Mutating a minibinder against an N-terminal E2 ubiquitin-conjugating enzyme

The starting design was a 67-residue minibinder that laid a five-stranded sheet and a short helix against its target, an N-terminal E2 ubiquitin-conjugating enzyme. Every structure and binding effect described here came from computation, with nothing measured.

Target sequence: MAARYTRRLQKELGEIQRAAPAGLEIGEVTNLEHWTIGVLGAKDTLYEGEKFQLHFKFPTQYPLEAPEVTFVGNHIPMHPHIYSNGHICLSILYDGWSPVLSVQSVCLSILSMLSSSPVKERPADNDTYVKNAKGRSPKDTKWWFHDDKV

Starting binder sequence: QRREEIYRSKAKVYFERDGRLYYATFELRRIGGRTINTIYFYNEDDELVGTLEIELPSPSERRRRRQ

Computed backbone of the complex, before any changes:
């Protein structure tokens, strides 16, 4: 692991362990390449009191390359942009990534998508997507961010 | 012609930065088929100190086959 990569991850880990946003929880990290972060659904949302688990995998080019981020475990949030296999349809995880973003930024963005949802449902193409994904990384998906034609 | 739908969450997510308390609030907008979340950051005096706009993409694979 390059020294700059390791130093960046150690810095981010220290910051989030010291001052995680409310509703986020990170435990002991024994492998800097893989983090599990607990997410508690915010008060006054459809997800109030629900607990979810996020898994972060950091590629060697991080932070120039986005981390791979998925929901894992037995409880995947029901959301129009979250697939039942845990894949997350969120621009900053893919083409919208910028090296100035951080693990904290990603977690806040995920809390944003959960907290602002007016409905609990799967994406319309959930079954087809999950079947075709076959355990591939969500970073292999070509996400469409809508054409601008109206 | 273009419709805008706005959903504002009642949730506030508190966090610390540099020993100071902040909170984030959240908004969802749908415009022309795009879905955009905006995170608004406020300080303890309820003053807006930052924003972050995030797009929630549609799955593109079903659309790619129409070429």
């Amino acid at each position: 692991m390059a020294a700059r990569y390791t130093r960046r991850l150690q810095k981010e880990l220290g910051e989030i362990q010291r001052a995680a946003p409310a509703g986020l929880e990170i435990g002991e990290v024994t492998n800097l390449e893989h983090w599990t972060i607990g997410v508690l659904g915010a008060k006054d949302t459809l997800y109030e009191g629900e607990k979810f688990q996020l898994h972060f995998k950091f590629p060697t080019q991080y932070p120039l390359e986005a981390p791979e981020v998925t929901f894992v475990g037995n409880h995947i949030p029901m959301h129009p942009h979250i697939y039942s296999n845990g894949h997350i349809c969120l621009s900053i995880l893919y083409d919208g990534w910028s090296p100035v973003l951080s693990v904290q930024s990603v977690c806040l963005s995920i809390l944003s998508m959960l907290s602002s949802s007016p409905v609990k449902e799967r994406p319309a193409d959930n079954d087809t997507y999950v079947k075709n994904a076959k355990g591939r990384s969500p970073k292999d998906t070509k996400w469409w961010f809508h054409d601008d034609k109206v | 012609q273009r419709r805008e739908e706005i959903y504002r969450s009642k949730a506030k997510v508190y966090f610390e930065r540099d020993g100071r308390l902040y909170y984030a609030t959240f908004e969802l907008r749908r415009i022309g088929g795009r879905t955009i979340n905006t995170i608004y950051f406020y300080n303890e005096d309820d003053e807006l100190v930052g924003t972050l706009e995030i797009e929630l993409p549609s799955p593109s694979e079903r659309r790619r086959r129409r070429q």

The binder's V13, F26 and I39 rested on the target helix bearing L111, S112 and S115. Binder Y14 and E55 formed backbone hydrogen bonds with target A22 and S91, respectively, while binder I54, L56 and P57 gathered around target L90. Each variant was made from the best design so far, the incumbent, and compared with it. All mutations were in the binder, with positions numbered along each chain.

V13->P was inferior by the score. The valine, in the second strand, had packed against target L111, and with proline the model could not place the binder reliably. Proline lacks a backbone NH and fits strands poorly, so it may have disturbed the neighbouring Y14's pairing with the target.

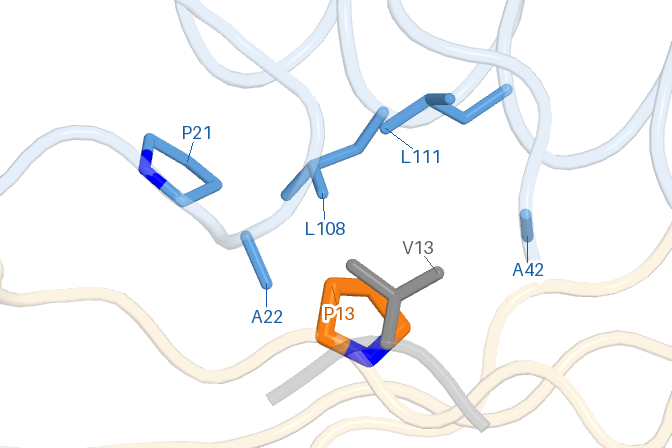
V13->P near target P21, A22, L108 and L111, with the old side chain gray, the new one orange and target residues blue. Here and below, any dashes link polar atoms that lie close in one sampled model; the text counts only contacts that most of the models share.

Together, I39->V, I54->H and E55->Q left the score about level. The smaller V39 only grazed target L108 and S112, and H54 traded target L90 and S109 for I92. Q55 lost its contact with target F145 but kept the bonds to S91, which used the binder's backbone and so probably depended little on the side chain.

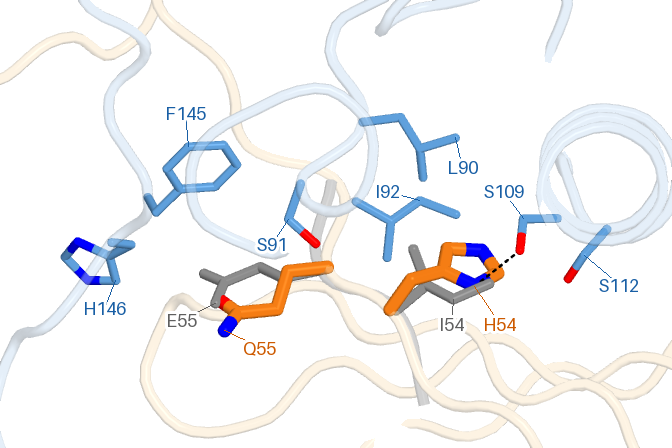
I54->H and E55->Q beside target L90, S91, I92, S109 and F145.

L21->K made the binder more likely to bind, by the model, and was carried forward. Neither residue at this third-strand position held a steady target contact. Elsewhere, binder E16 gained a backbone hydrogen bond to target Q104 and binder L52 reached target L101, although binder D18 approached the like-charged target E15. Any benefit was presumably indirect.

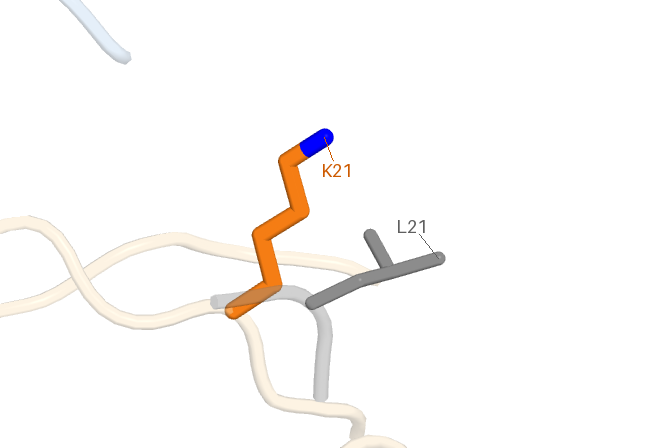
L21->K, with no target residue near enough to draw.

The pair L28->I and R63->T proved inferior by the score. I28 sat more firmly on target S116 than the leucine had, but in the binder's helix, T63 could not replace the arginine's salt bridge to target D125. Binder E16 also lost its bond to target Q104. Either loss could have contributed.

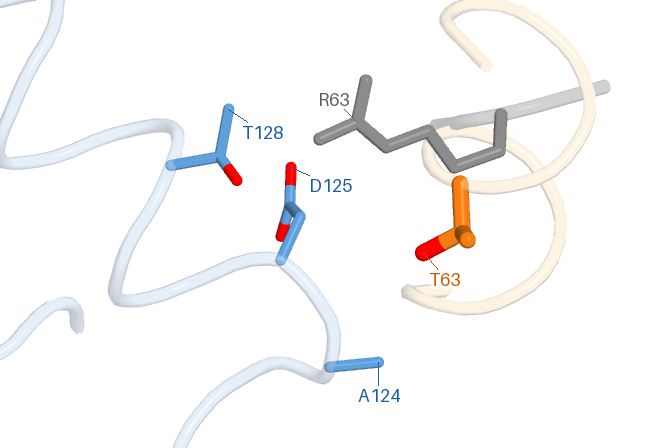
R63->T beside target A124, D125 and T128.

With S9->G and R63->H, binding was less likely, by the model. The loop serine had hydrogen-bonded to the backbone of target S115, whereas glycine, having no hydroxyl, merely brushed that residue. H63 lost the salt bridge to target D125. Two polar links went at once, so their costs could not be separated.

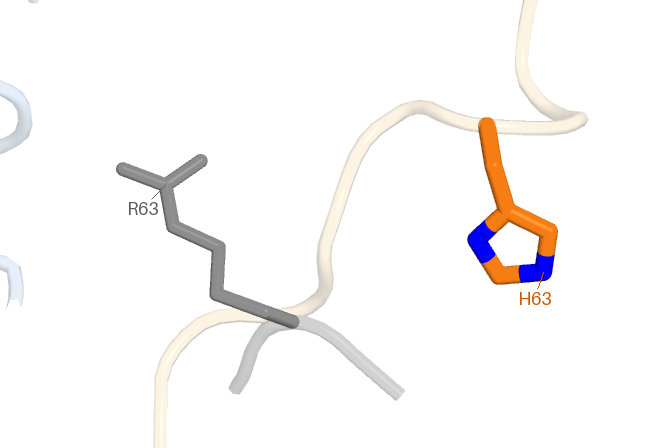
R63->H, with the old binder laid onto the new pose and no target residue near enough to draw.

R17->K, S58->T and E61->Q scored much like the incumbent. Binder R17 had only skimmed target S102, Q104 and S105, as had S58 with target H81 and E61 with target W144. None of the replacements held a steady contact, but there had apparently been little to lose.

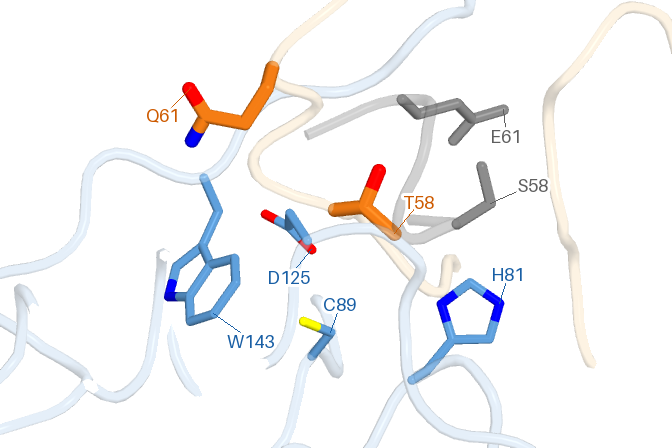
E61->Q and S58->T near target H81, C89, D125 and W143, with the old binder laid onto the new pose.

Combining F15->L, E16->R and R34->Q made no clear difference to the score. L15 kept target P21 but let go of L108, which binder F41 picked up. R16 gave up the salt bridge to target R18, while position 34 stayed clear of the target. Binder D18 also moved away from target E15, so gains and losses may have cancelled.

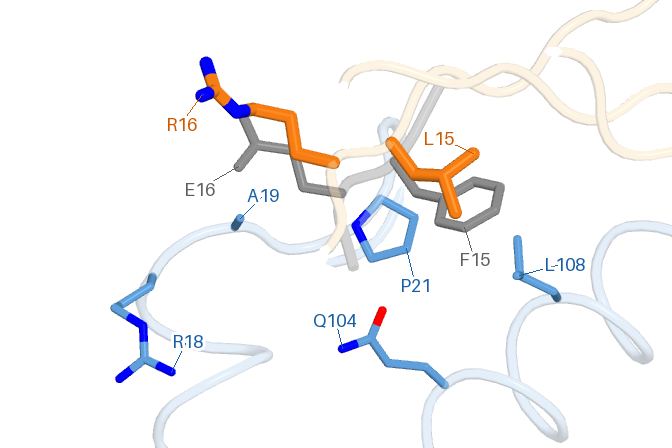
F15->L and E16->R among target R18, A19, P21, Q104 and L108.

A variant carrying A11->Q and G32->T was less likely to bind, by the model. A11 had lightly touched target A42, K43, T45 and S115; glutamine retained only the first two, and position 32 made no steady contact either way. Despite gains elsewhere, binder S9, V13 and F26 lost contacts with target S115 or L111. A long polar side chain may have fitted this loop poorly.

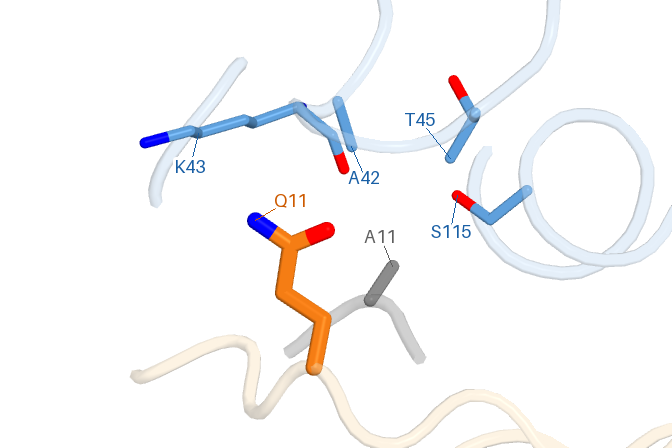
A11->Q beside target A42, K43, T45 and S115.

K10->R with E16->Q came out inferior by the score. Arginine, like lysine, just reached target D44. Q16 kept its contacts with target A19 and Q104 but lacked the charge for a salt bridge to R18. That bridge had also vanished in the E16->R variant without a net penalty, so it was an uncertain explanation.

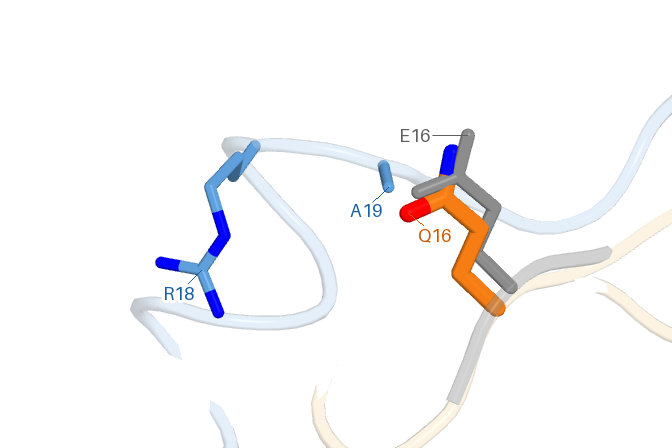
E16->Q beside target R18 and A19.

S9->V plus V13->I was far inferior by the score, and no dependable binding arrangement emerged. S9 had bonded to target S115, and V13 had nestled against target L108 and L111. Losing the hydroxyl, crowding the leucines with an extra carbon, or both, might have been responsible.

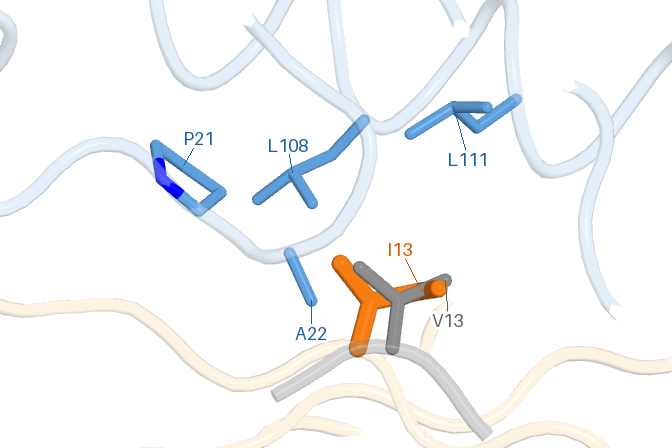
V13->I near target P21, A22, L108 and L111.

S9->A with L56->I left the binder far less likely to bind, by the model, and its position was again unresolved. Alanine removed the hydroxyl that had bonded to target S115. L56 had fitted among target H81, L90 and M113, where isoleucine's branching near the backbone may have been awkward. Three different replacements of S9 had now fared badly, though always alongside another mutation.

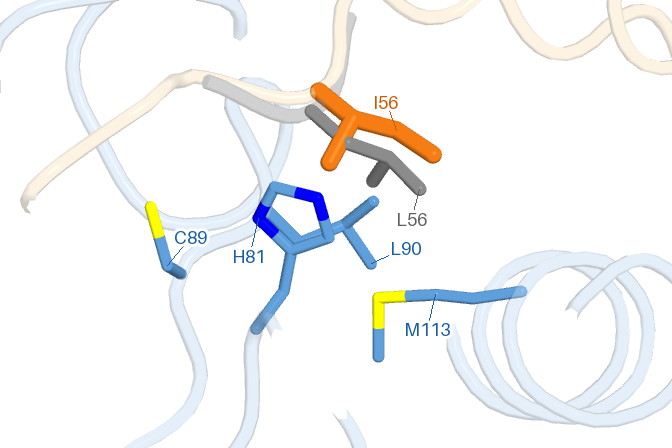
L56->I among target H81, C89, L90 and M113.

On its own, K10->E was inferior by the score. The lysine's faint contact with target D44 disappeared. Repulsion between two acids was plausible, but charge could not readily explain the earlier variant containing K10->R, and the contacts left this position's role unclear.

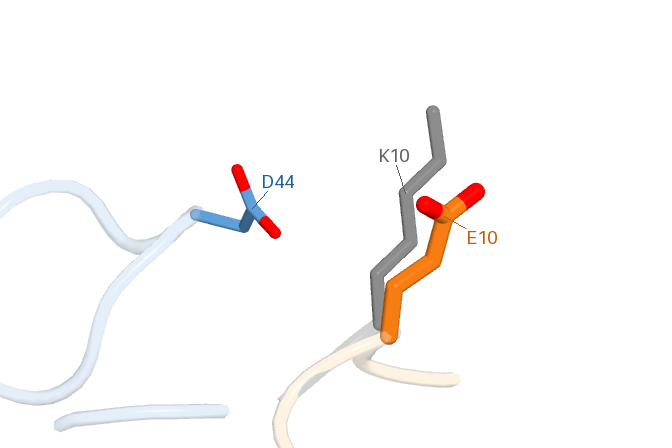
K10->E beside target D44.

E61->N left the score essentially unchanged. This helix residue lost only a glancing contact with target W144. As with E61->Q, the result suggested that its negative charge contributed little.

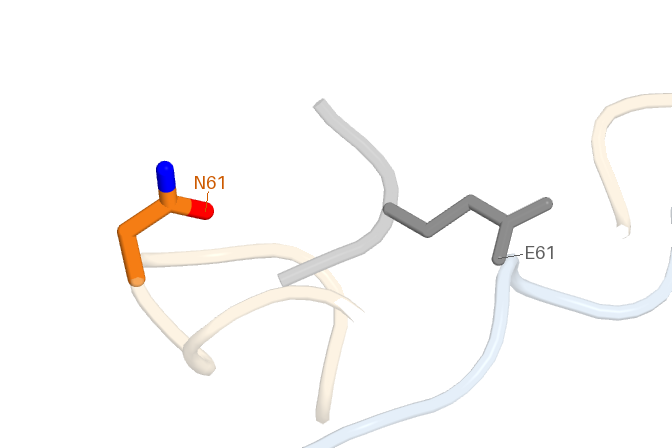
E61->N, with the old binder laid onto the new pose and no target residue near enough to draw.

L28->R together with P57->L was far superior by the score and became the incumbent. R28 lay against target S116 and P118, which leucine had scarcely reached. P57, in the loop before the helix, had contacted target H81 and C89. L57 formed a backbone hydrogen bond with C89 and packed against target C89, L90, S91, W143 and W144. Replacing proline freed a backbone NH and supplied a larger nonpolar side chain, both plausibly useful here, but neither mutation was tested alone.

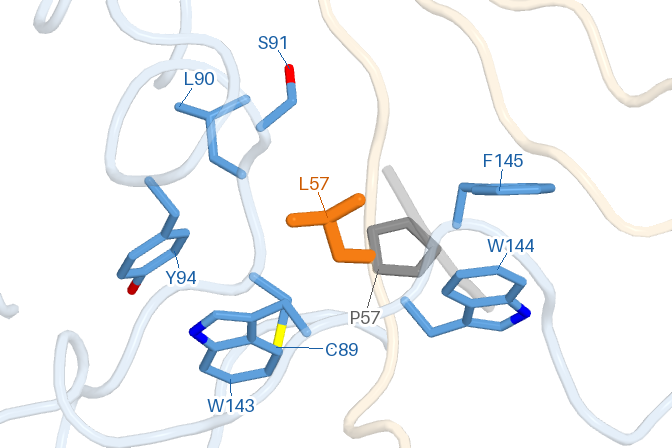
P57->L among target C89, L90, S91, W143 and W144.

The score hardly moved with I54->L. In the fifth strand, leucine kept target L90 and S109 while releasing I92. Along with the earlier histidine, this suggested some tolerance of side-chain shape.

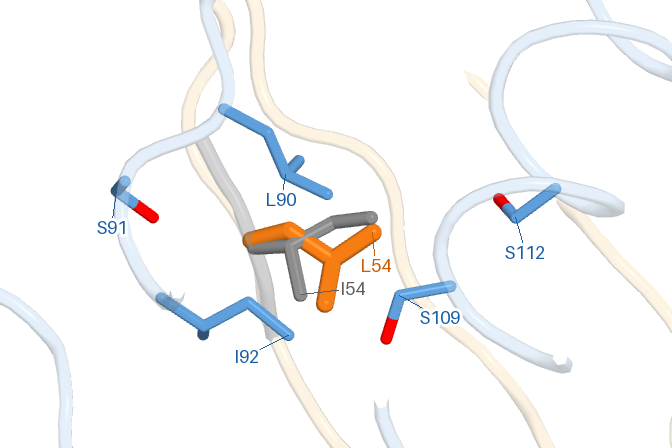
I54->L beside target L90, I92 and S109.

R30->K, G32->Y and I39->D made binding less likely, by the model. K30 lost marginal contacts with target D147 and K149, and Y32 just reached target H146. In the fourth strand, D39 hydrogen-bonded to target S109 and S112 in place of isoleucine's packing on those residues and L108. Since valine had been tolerated, the cost may have come from burying a charge, although the other mutations could have shared the blame.

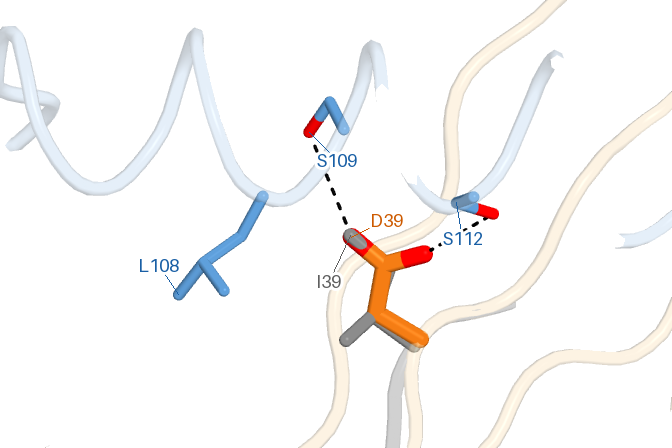
I39->D beside target L108, S109 and S112.

N37->D and R62->L finished roughly even with the incumbent by the score. D37 kept one hydrogen bond to target S112 but lost the one to its backbone, consistent with removing the amide donor. L62 gave up arginine's salt bridge to target D125 and found no steady partner.

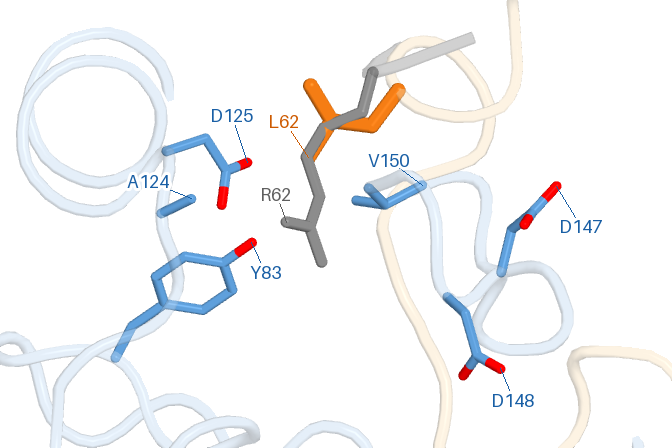
R62->L near target Y83, A124, D125 and D148.

R62->L alone also made no appreciable difference to the score. Leucine rested on target D125 without a salt bridge, and binder L57 gained a contact with target Y94. The bridge seemed dispensable, perhaps because exposed charges are already well satisfied by water.

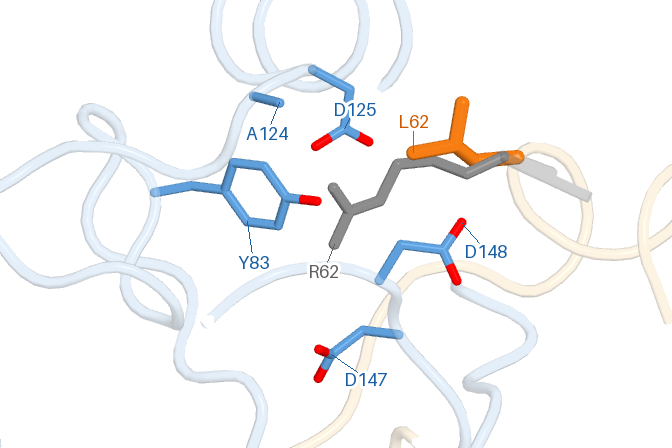
R62->L near target Y83, A124, D125 and D147.

A11->V, P59->A and R62->L together were superior by the score, and all three were kept. V11 turned alanine's light touches into packing on target A42 and S115, although binder S9 no longer packed on S115. A59 retained target Y83 and Y129, exchanged T141 and W143 for W144, and used its freed backbone to hydrogen-bond to Y83. L62 left target D125 for C89, Y94 and W144. Because R62->L alone had been neutral, the gain probably required at least one of its companions.

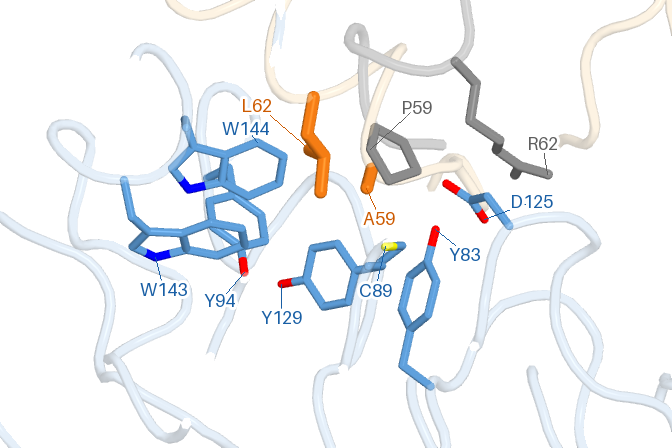
P59->A and R62->L among target Y83, C89, Y94, Y129 and W144.

That variant was the best overall, far superior to the start by the score and with a confidently predicted interface. It carried A11->V, L21->K, L28->R, P57->L, P59->A and R62->L.

Final binder sequence: QRREEIYRSKVKVYFERDGRKYYATFERRRIGGRTINTIYFYNEDDELVGTLEIELLSASELRRRRQ

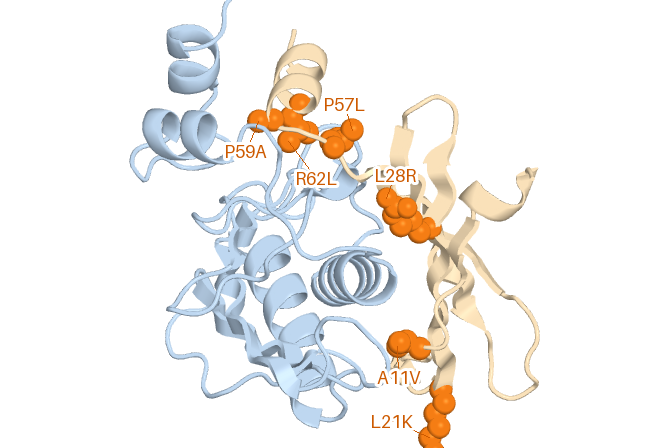
The whole final complex, with the target pale blue, the binder pale orange and side chains differing from the start as orange spheres.

For this target, the predictions favored nonpolar cover for the helix running from L108 to S115, supplied by binder V13, F15, F26 and I39, with a compact valine at binder position 11 and arginine at 28 nearby. Around target H81, Y83, C89, L90 and W144, they favored binder L56, L57, A59 and L62, combining hydrophobic packing with backbone groups free to form hydrogen bonds. Backbone pairing of binder Y14 with target A22, and of binder E55 with target S91, persisted from start to finish. Several of these preferences rested on mutations made in groups.

The predictions also favored retaining binder S9, K10 and R63, while positions 54 and 61 were more forgiving. The clearest things to avoid were proline at binder position 13 and glutamate at 10. With less certainty, they argued against a charge at 39, a long polar residue at 11, and isoleucine at 13 or 56.